The target is the cobalamin (vitamin B12) biosynthesis protein CbiX from Negativicutes, possibly one domain of it: MMNIGIVVLGHGSRASVGEANQVVFQVTDMVKARAGHDLVETAIMNRKSGLQDLPGAVRKLIARGARRVIIVPMFFANGMHIQSDIPEEINALKQEFPDVAITMTPHIGADPRIADILMERVQEVL
The binder is a minibinder of 64 residues, and its starting sequence is: SIEAIIARNFGEDIQILRELRTSGDELRRRYAYRAVLLLVQEEGKKHGYSKEEAKRAVDAAVAQ

The predicted pose of the binder on its target:
């Protein structure tokens, strides 16, 4: 059976311990529970966080047997960093591990489930 | 020390490499070794260790 690794990719913040970073790890745990296996890692784009970055997450999955890695961006819109920095990192990883399939999904964007959450928050204060 | 860094942060990864030494799956062994080596080298760099120091420590840990 092909081993599939998942990277949950978040923006994060400079503080290594902060709510923005914690949310990415919390959602990663929710993804891991749904995937039913432990080949799921967090990557934080903000390099000043000191937390695992995208190359680190992908390398860890490969070390643990992943032969396909799917990178899932946890944000609403692609910024300029996504258009340049991430493609370069993915290309370098493909050169390091040519027999591992590495792909990135679309980002979250505008999903109806996000609107449902927002309306729940509105109702809580009415 | 680099040995302490490996024990603290990469113990599970080193154990994977030890188990793979007897595997017939050459590609799996090479990719796991390359991945772990790169991870240890990046962490060691943060603490002033060279790539060569990290490699020697990884190799020594795998040999145990």
């Amino acid at each position: 059976m092909m081993n599939i690794g998942i990277v949950v990719l978040g923006h994060g913040s400079r503080a290594s311990v902060g709510e923005a970073n914690q949310v990415v790890f919390q959602v990663t745990d929710m993804v891991k529970a749904r995937a039913g296996h432990d080949l799921v890692e967090t990557a934080i784009m903000n390099r000043k966080s000191g937390l695992q970055d995208l190359p680190g997450a992908v390398r860890k999955l490969i070390a643990r047997g992943a032969r396909r890695v799917i990178i899932v961006p946890m944000f609403f819109a692609n910024g300029m960093h996504i258009q340049s920095d991430i493609p370069e990192e993915i290309n370098a990883l493909k050169q390091e591990f040519p027999d591992v399939a590495i792909t990135m999904t679309p980002h979250i964007g505008a999903d109806p489930r996000i609107a449902d959450i927002l309306m729940e928050r509105v109702q809580e204060v009415l | 020390s680099i040995e302490a860094i490996i024990a603290r942060n990469f113990g599970e990864d080193i154990q994977i490499l030890r188990e793979l030494r007897t595997s017939g799956d050459e590609l799996r062994r090479r990719y796991a070794y390359r991945a772990v080596l790169l991870l240890v080298q990046e962490e060691g760099k943060k603490h002033g260790y060279s790539k060569e120091e990290a490699k020697r420590a990884v190799d020594a840990a795998v040999a145990q």

The site on the target combines helix residues (Gly56, Arg59, Lys60, Ile62, Ala63, Arg64, Glu96) with loop residues (Gly65, Arg67, Phe97, Asp99, Val100). It is rich in positive charge, with greasy patches between. The binder meets it mostly with helix 2. Leu27, Tyr31, Arg34, Ala35, Leu38 and Leu39 pack there, and Arg28 hydrogen-bonds to the backbone of the target's Ala63. Helix 1 adds Ile16, which packs on Arg64, and Glu12 and Asp13, which form salt bridges with it.

No measured affinities stand behind what follows; structures and outcomes alike are computed predictions.

## D25A

Asp25 sits in the binder's loop before helix 2 and forms a salt bridge with the target's Arg67. What happens if alanine, small and uncharged, takes its place in the starting design, our first baseline?

The replacement is predicted to be severely damaging, and the baseline stays. The model no longer settles on a trustworthy arrangement, so there are no new contacts to read. The likely reason is the lost charge pairing, since alanine cannot answer an arginine.

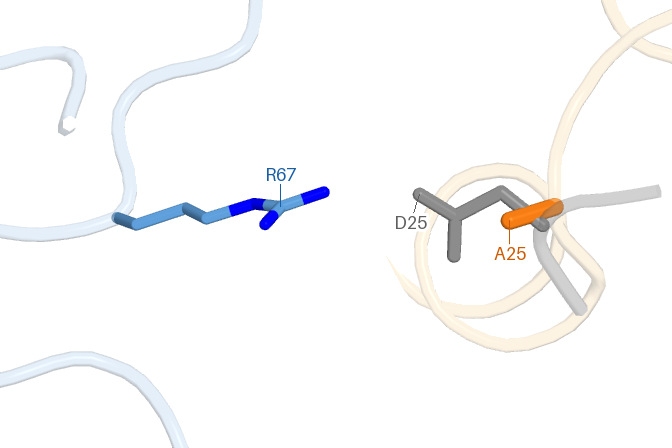
D25A laid onto the earlier design's pose, with the old side chain in gray, the new one in orange and the target's Arg67 in blue. Throughout, dashed lines are the polar contacts of just the one model drawn; the text goes by what most predictions agree on, which may be fewer bonds.

## Y31F and L39I

On helix 2, Tyr31 packs on the target's Phe97, Asp99 and Val100 and hydrogen-bonds to Asp99, while Leu39 packs on Gly56, Arg59 and Lys60. Can phenylalanine at 31 and isoleucine at 39 do the same jobs together?

Predicted binding is far weaker, and the baseline is unchanged. No reliable pose emerges. Phenylalanine lacks the hydroxyl needed for tyrosine's side-chain hydrogen bonds, and isoleucine has a different shape from leucine, but the pair cannot tell us which change matters.

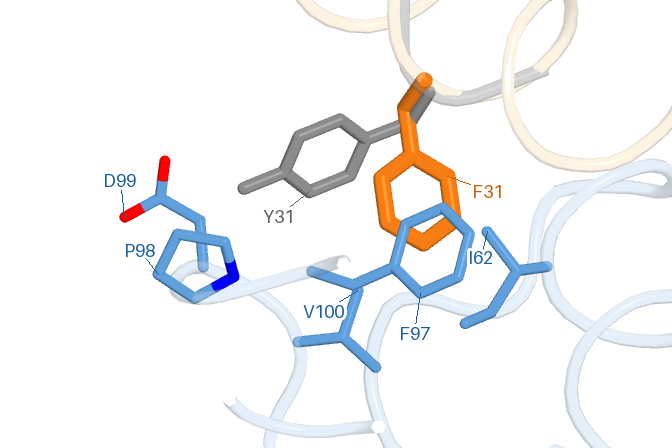
Y31F laid onto the earlier design's pose, with the target's Ile62, Phe97, Pro98, Asp99 and Val100.

## E42D and K46N

Further along helix 2, Glu42 only grazes the target's Arg59, and Lys46 has no lasting contact at all. Does it matter if they become aspartate and asparagine?

The pair is predicted to bind better, and both replacements join the baseline. Neither new residue holds a steady contact with the target. Instead, the binder's Arg28 now also packs on Gly65, and Tyr31 on Ile62. The contacts do not explain how such distant edits help, nor which of the two does the work.

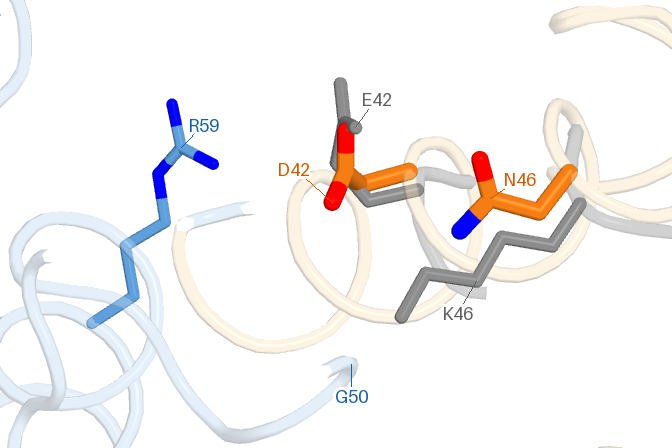
E42D and K46N, with the target's Gly50 and Arg59.

## R28F

In the baseline, Arg28 on helix 2 hydrogen-bonds to the backbone of the target's Ala63 and packs on Gly65. Would a flat, greasy phenylalanine serve as well?

Computed binding goes down sharply, so Arg28 stays. The variant yields no dependable pose. Phenylalanine's side chain cannot make a hydrogen bond of this kind, which is a plausible reason for the loss.

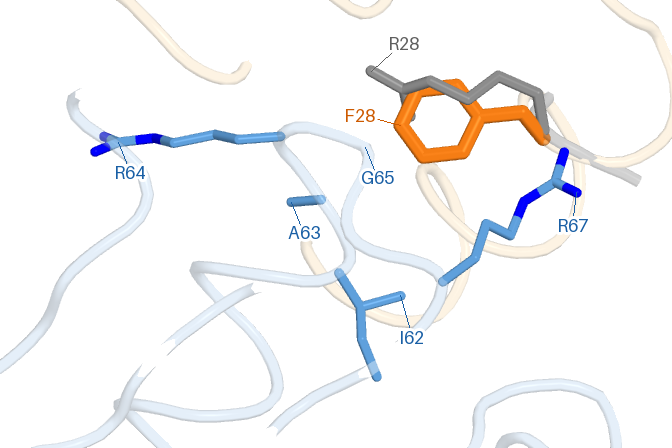
R28F laid onto the earlier design's pose, with the target's Ile62, Ala63, Arg64, Gly65 and Arg67.

## Y31L

Tyr31 now packs on the target's Ile62, Phe97, Asp99 and Val100, and hydrogen-bonds to both the backbone and the side chain of Asp99. What if leucine replaces it, giving up the ring and the hydroxyl?

The variant is predicted to bind better, and Leu31 enters the baseline. It packs on Arg67 and Val100, while the binder's Leu38 gains packing on Phe97. On paper this is a loss of contacts, so the list does not explain the gain; perhaps a smaller, nonpolar side chain simply fits this spot more easily.

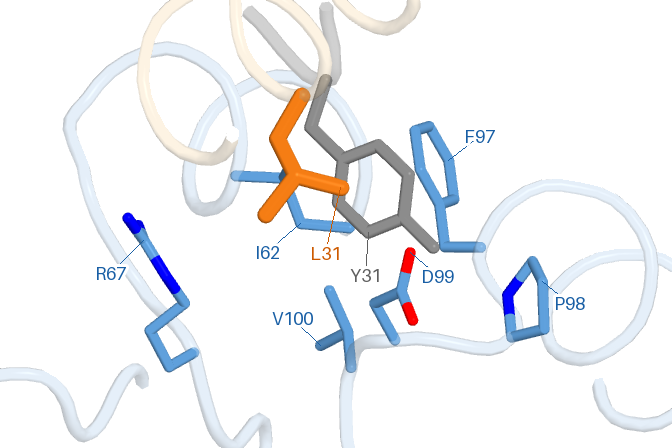
Y31L, with the target's Ile62, Arg67, Phe97, Pro98, Asp99 and Val100.

## R34Y

Arg34, on helix 2, hydrogen-bonds to the backbone of the target's Glu96 and packs on Phe97. Could tyrosine, which is aromatic and still able to hydrogen-bond, cover both roles?

The predicted effect is strongly negative, and the baseline keeps Arg34. The model finds no pose it can stand behind. Tyrosine lacks arginine's positive charge and its long, flexible chain, and probably cannot stand in for it here.

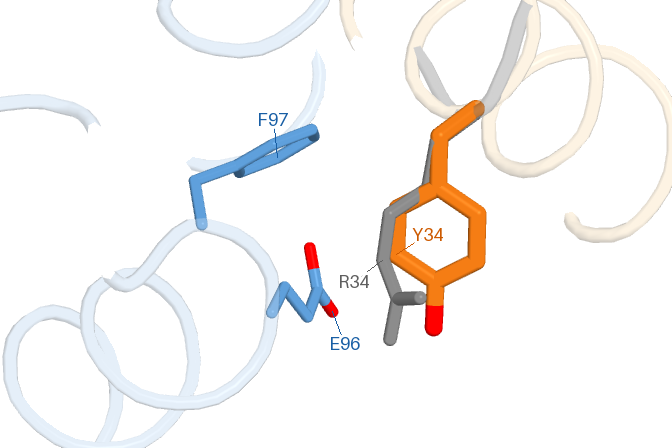
R34Y laid onto the earlier design's pose, with the target's Glu96 and Phe97.

## L27Y and L38W

Leu27, at the start of helix 2, packs on the target's Asp99. Leu38, further along, packs on Arg59, Glu96 and Phe97. Does the interface have room for tyrosine at 27 and tryptophan at 38?

Together they are predicted to be highly damaging, and neither is kept. Again the pose is unreliable. Both newcomers are much bulkier than leucine, so crowding is a fair guess, though the blame cannot be divided between them.

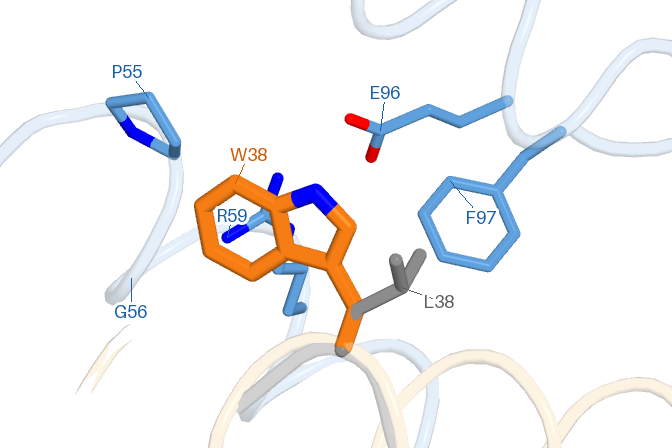
L38W laid onto the earlier design's pose, with the target's Pro55, Gly56, Arg59, Glu96 and Phe97.

## D13L

On helix 1, Asp13 forms a salt bridge with the target's Arg64, beside a similar one from Glu12. What does the interface make of a leucine there, with no charge to offer?

The replacement is predicted to be advantageous, and Leu13 joins the baseline. It packs on Lys60, and Glu12's salt bridge with Arg64 disappears as well. Two charge pairings are gone, yet the prediction improves. One inference is that greasy contact with the carbon chain of Lys60 is worth more here than the exposed charge.

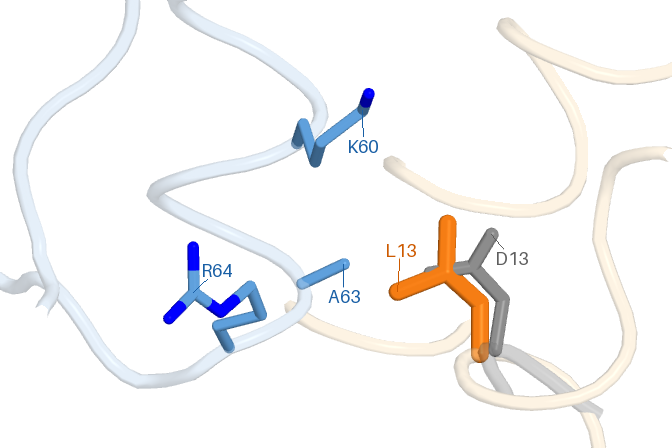
D13L, with the target's Lys60, Ala63 and Arg64.

## R34Q

Arg34 still hydrogen-bonds to the backbone of Glu96 and packs on Phe97 of the target. Is glutamine, polar but shorter and uncharged, close enough?

Computed binding falls steeply, and Arg34 remains. No confident arrangement is found. Glutamine can hydrogen-bond, so polarity alone seems insufficient; arginine's length or charge is probably needed too, which also fits the result with tyrosine.

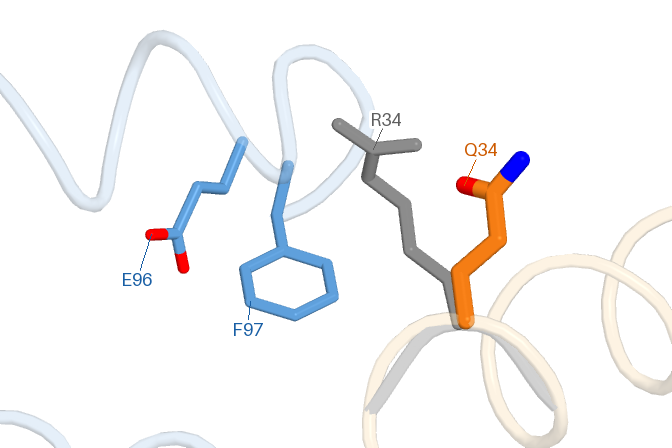
R34Q laid onto the earlier design's pose, with the target's Glu96 and Phe97.

## E12M and R28E

Glu12, on helix 1, now makes only slight contact with the target's Arg64. Arg28 keeps its hydrogen bond to the backbone of Ala63 and its packing on Gly65. What if methionine takes position 12 while position 28 flips from positive to negative?

The pair is predicted to bind much worse, and the baseline stands. Met12 finds no steady partner, and Glu28 makes only a glancing contact with Arg67. Losing Arg28's contacts is the likelier cause, since R28F alone also fares badly, but E12M is never tested by itself.

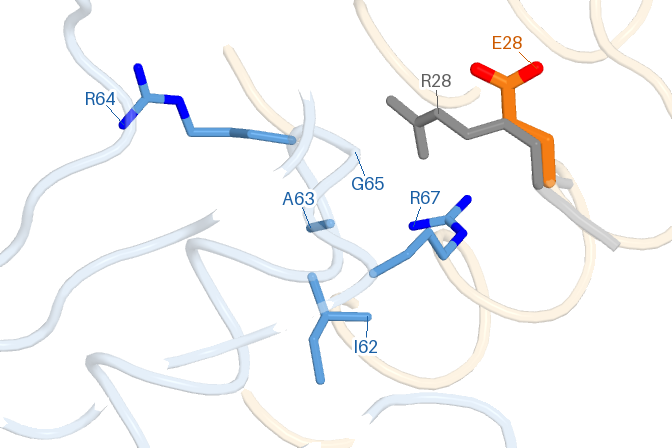
R28E, with the target's Ile62, Ala63, Arg64, Gly65 and Arg67.

## A35L

Ala35 sits mid-helix 2, packed on the target's Arg59, Ile62, Ala63 and Phe97. Would a larger greasy side chain fill the space better?

Leucine here is predicted to be severely damaging, and Ala35 stays. The pose can't be trusted. With four target residues already against a small alanine, there is probably no space for more.

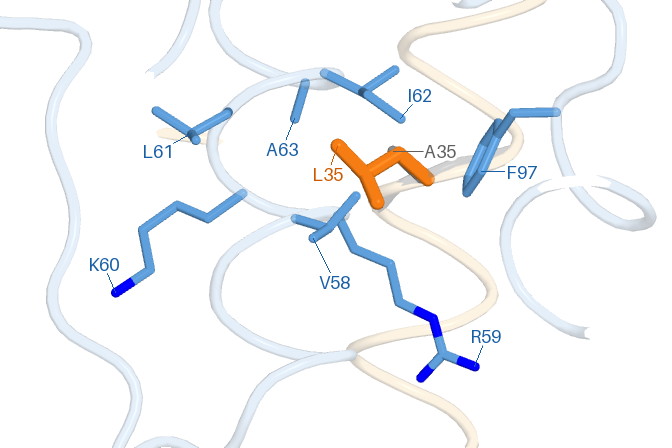
A35L laid onto the earlier design's pose, with the target's Val58, Arg59, Lys60, Leu61, Ile62, Ala63 and Phe97.

## K55R

Lys55 lies on helix 3 and has no steady contact with the target. Does exchanging it for arginine, another positive residue, register at all?

The variant is predicted to be tolerated, with binding about the same, and the baseline is left as it was. Arg55 does not settle against the target either. A like-for-like charge away from the interface gives little reason for change.

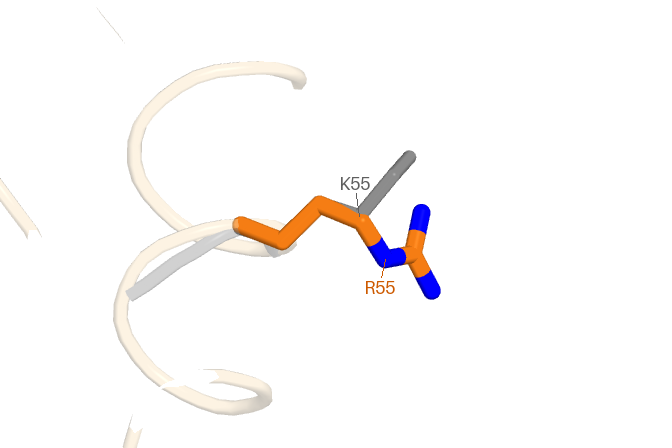
K55R, with no target residue close enough to be drawn.

## L39E

Leu39, on helix 2, packs on the target's Gly56, Arg59 and Lys60. With two positive residues nearby, would a glutamate do better?

It is predicted to bind worse, and Leu39 stays. Glu39 does form a salt bridge with Arg59 and packs on it, and Ile16 gains contact with Ala63. But the packing on Gly56 and Lys60 is gone, and the new charge pairing apparently does not make up for it.

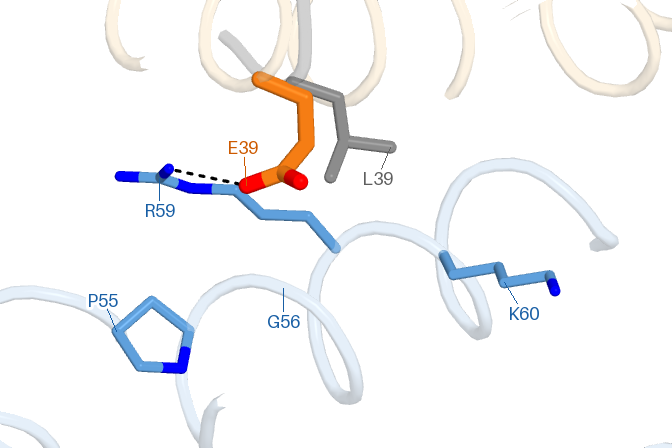
L39E, with the target's Pro55, Gly56, Arg59 and Lys60.

## L39Y

The same Leu39 can be asked another question: does tyrosine, with a ring for packing and a hydroxyl for hydrogen bonding, improve on it?

Predicted binding is weaker, and the baseline holds. Tyr39 hydrogen-bonds to Gln52 and packs on Gly56 and Arg59, but not on Lys60. Elsewhere, salt bridges appear from Glu12 to Arg64 and from Asp42 to Arg59. Despite these additions, the larger side chain is probably a poorer fit than leucine.

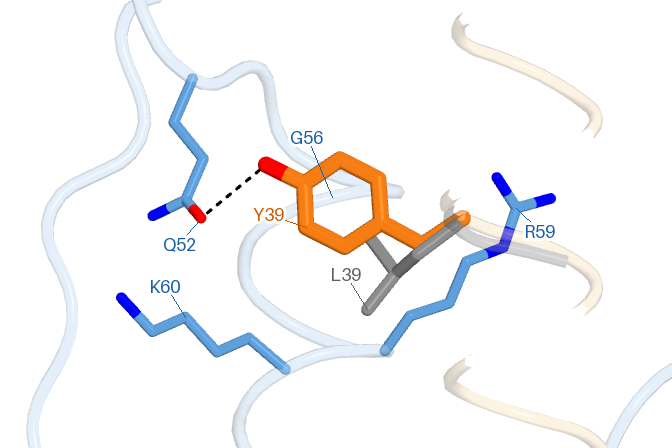
L39Y, with the target's Gln52, Gly56, Arg59 and Lys60.

## L39F

What if the ring comes without the hydroxyl, with phenylalanine replacing the Leu39 that packs on Gly56, Arg59 and Lys60?

Computed binding drops by a wide margin, and Leu39 is retained. The model offers no firm pose. Phenylalanine is as greasy as leucine but bulkier, so size or shape is the likely problem.

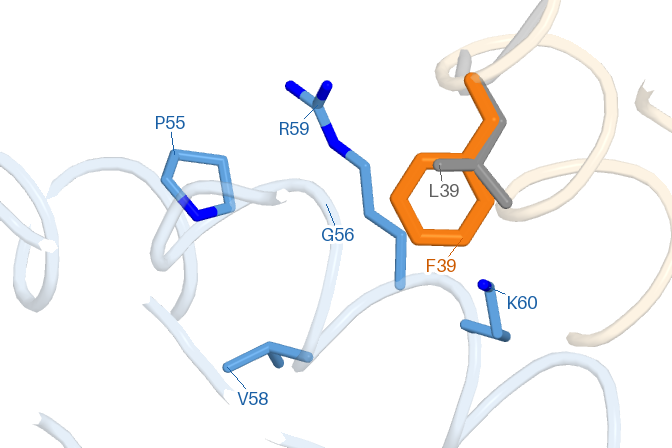
L39F laid onto the earlier design's pose, with the target's Pro55, Gly56, Val58, Arg59 and Lys60.

## L38V

Leu38 packs on the target's Arg59, Glu96 and Phe97. Is valine, slightly smaller and equally nonpolar, an adequate substitute?

The replacement is predicted to be damaging, though not among the most severe, and Leu38 stays. Val38 reaches only Arg59. Glu12 and Asp42 gain salt bridges with Arg64 and Arg59, yet these seem not to repay the packing lost on Glu96 and Phe97.

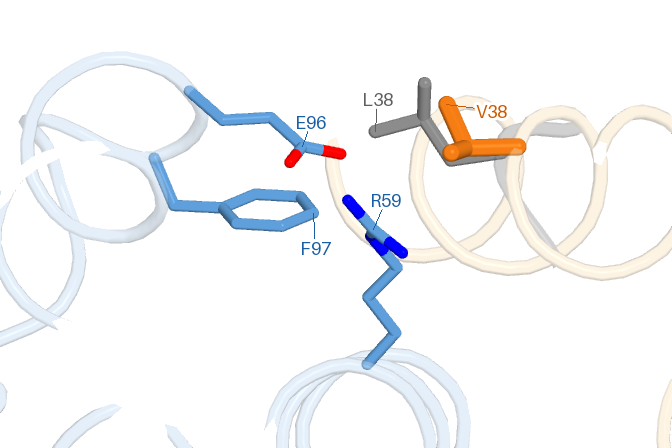
L38V, with the target's Arg59, Glu96 and Phe97.

## The best design and what the target wants

The overall best is the baseline that D13L completes, which also carries E42D, K46N and Y31L. It is predicted to bind far better than the start: SIEAIIARNFGELIQILRELRTSGDELRRRLAYRAVLLLVQDEGKNHGYSKEEAKRAVDAAVAQ

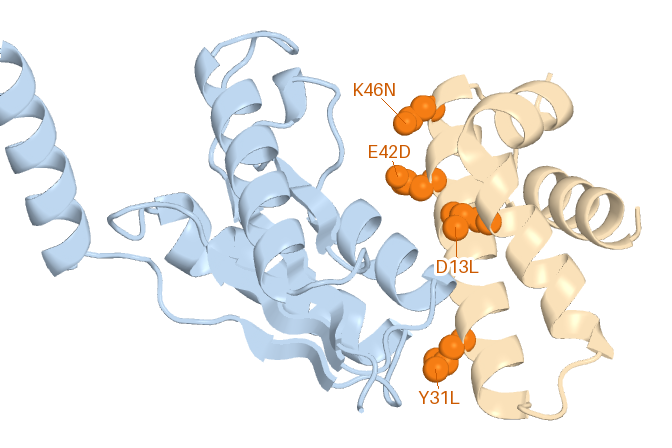
The whole final complex, with the target in pale blue, the binder in pale orange and the side chains that differ from the start as orange spheres.

The predictions favor a binder that lays helix 2 across this site. Positions 28 and 34 call for arginine, which reaches backbone on the target; no substitute tried at either is tolerated. Position 35 appears to need something small, as leucine fails there. Positions 38 and 39 favor leucine: valine is too short at 38, and glutamate, tyrosine and phenylalanine all fall short at 39. Tryptophan at 38 and isoleucine at 39 also do badly, but only alongside other edits.

Leucine is also favored at 31 and, on helix 1, at 13, even though both changes cost polar contacts. Added salt bridges are therefore no guarantee of a gain, despite the target's many positive residues. Asp25 is the caution against dropping every charge: removing it from the starting design is very costly, although its bridge to Arg67 is not among the final design's listed contacts.

What to avoid, then, is bulk at 35 and 39, and the loss of either helix 2 arginine. The benefit of E42D with K46N remains unexplained, and belongs to the pair.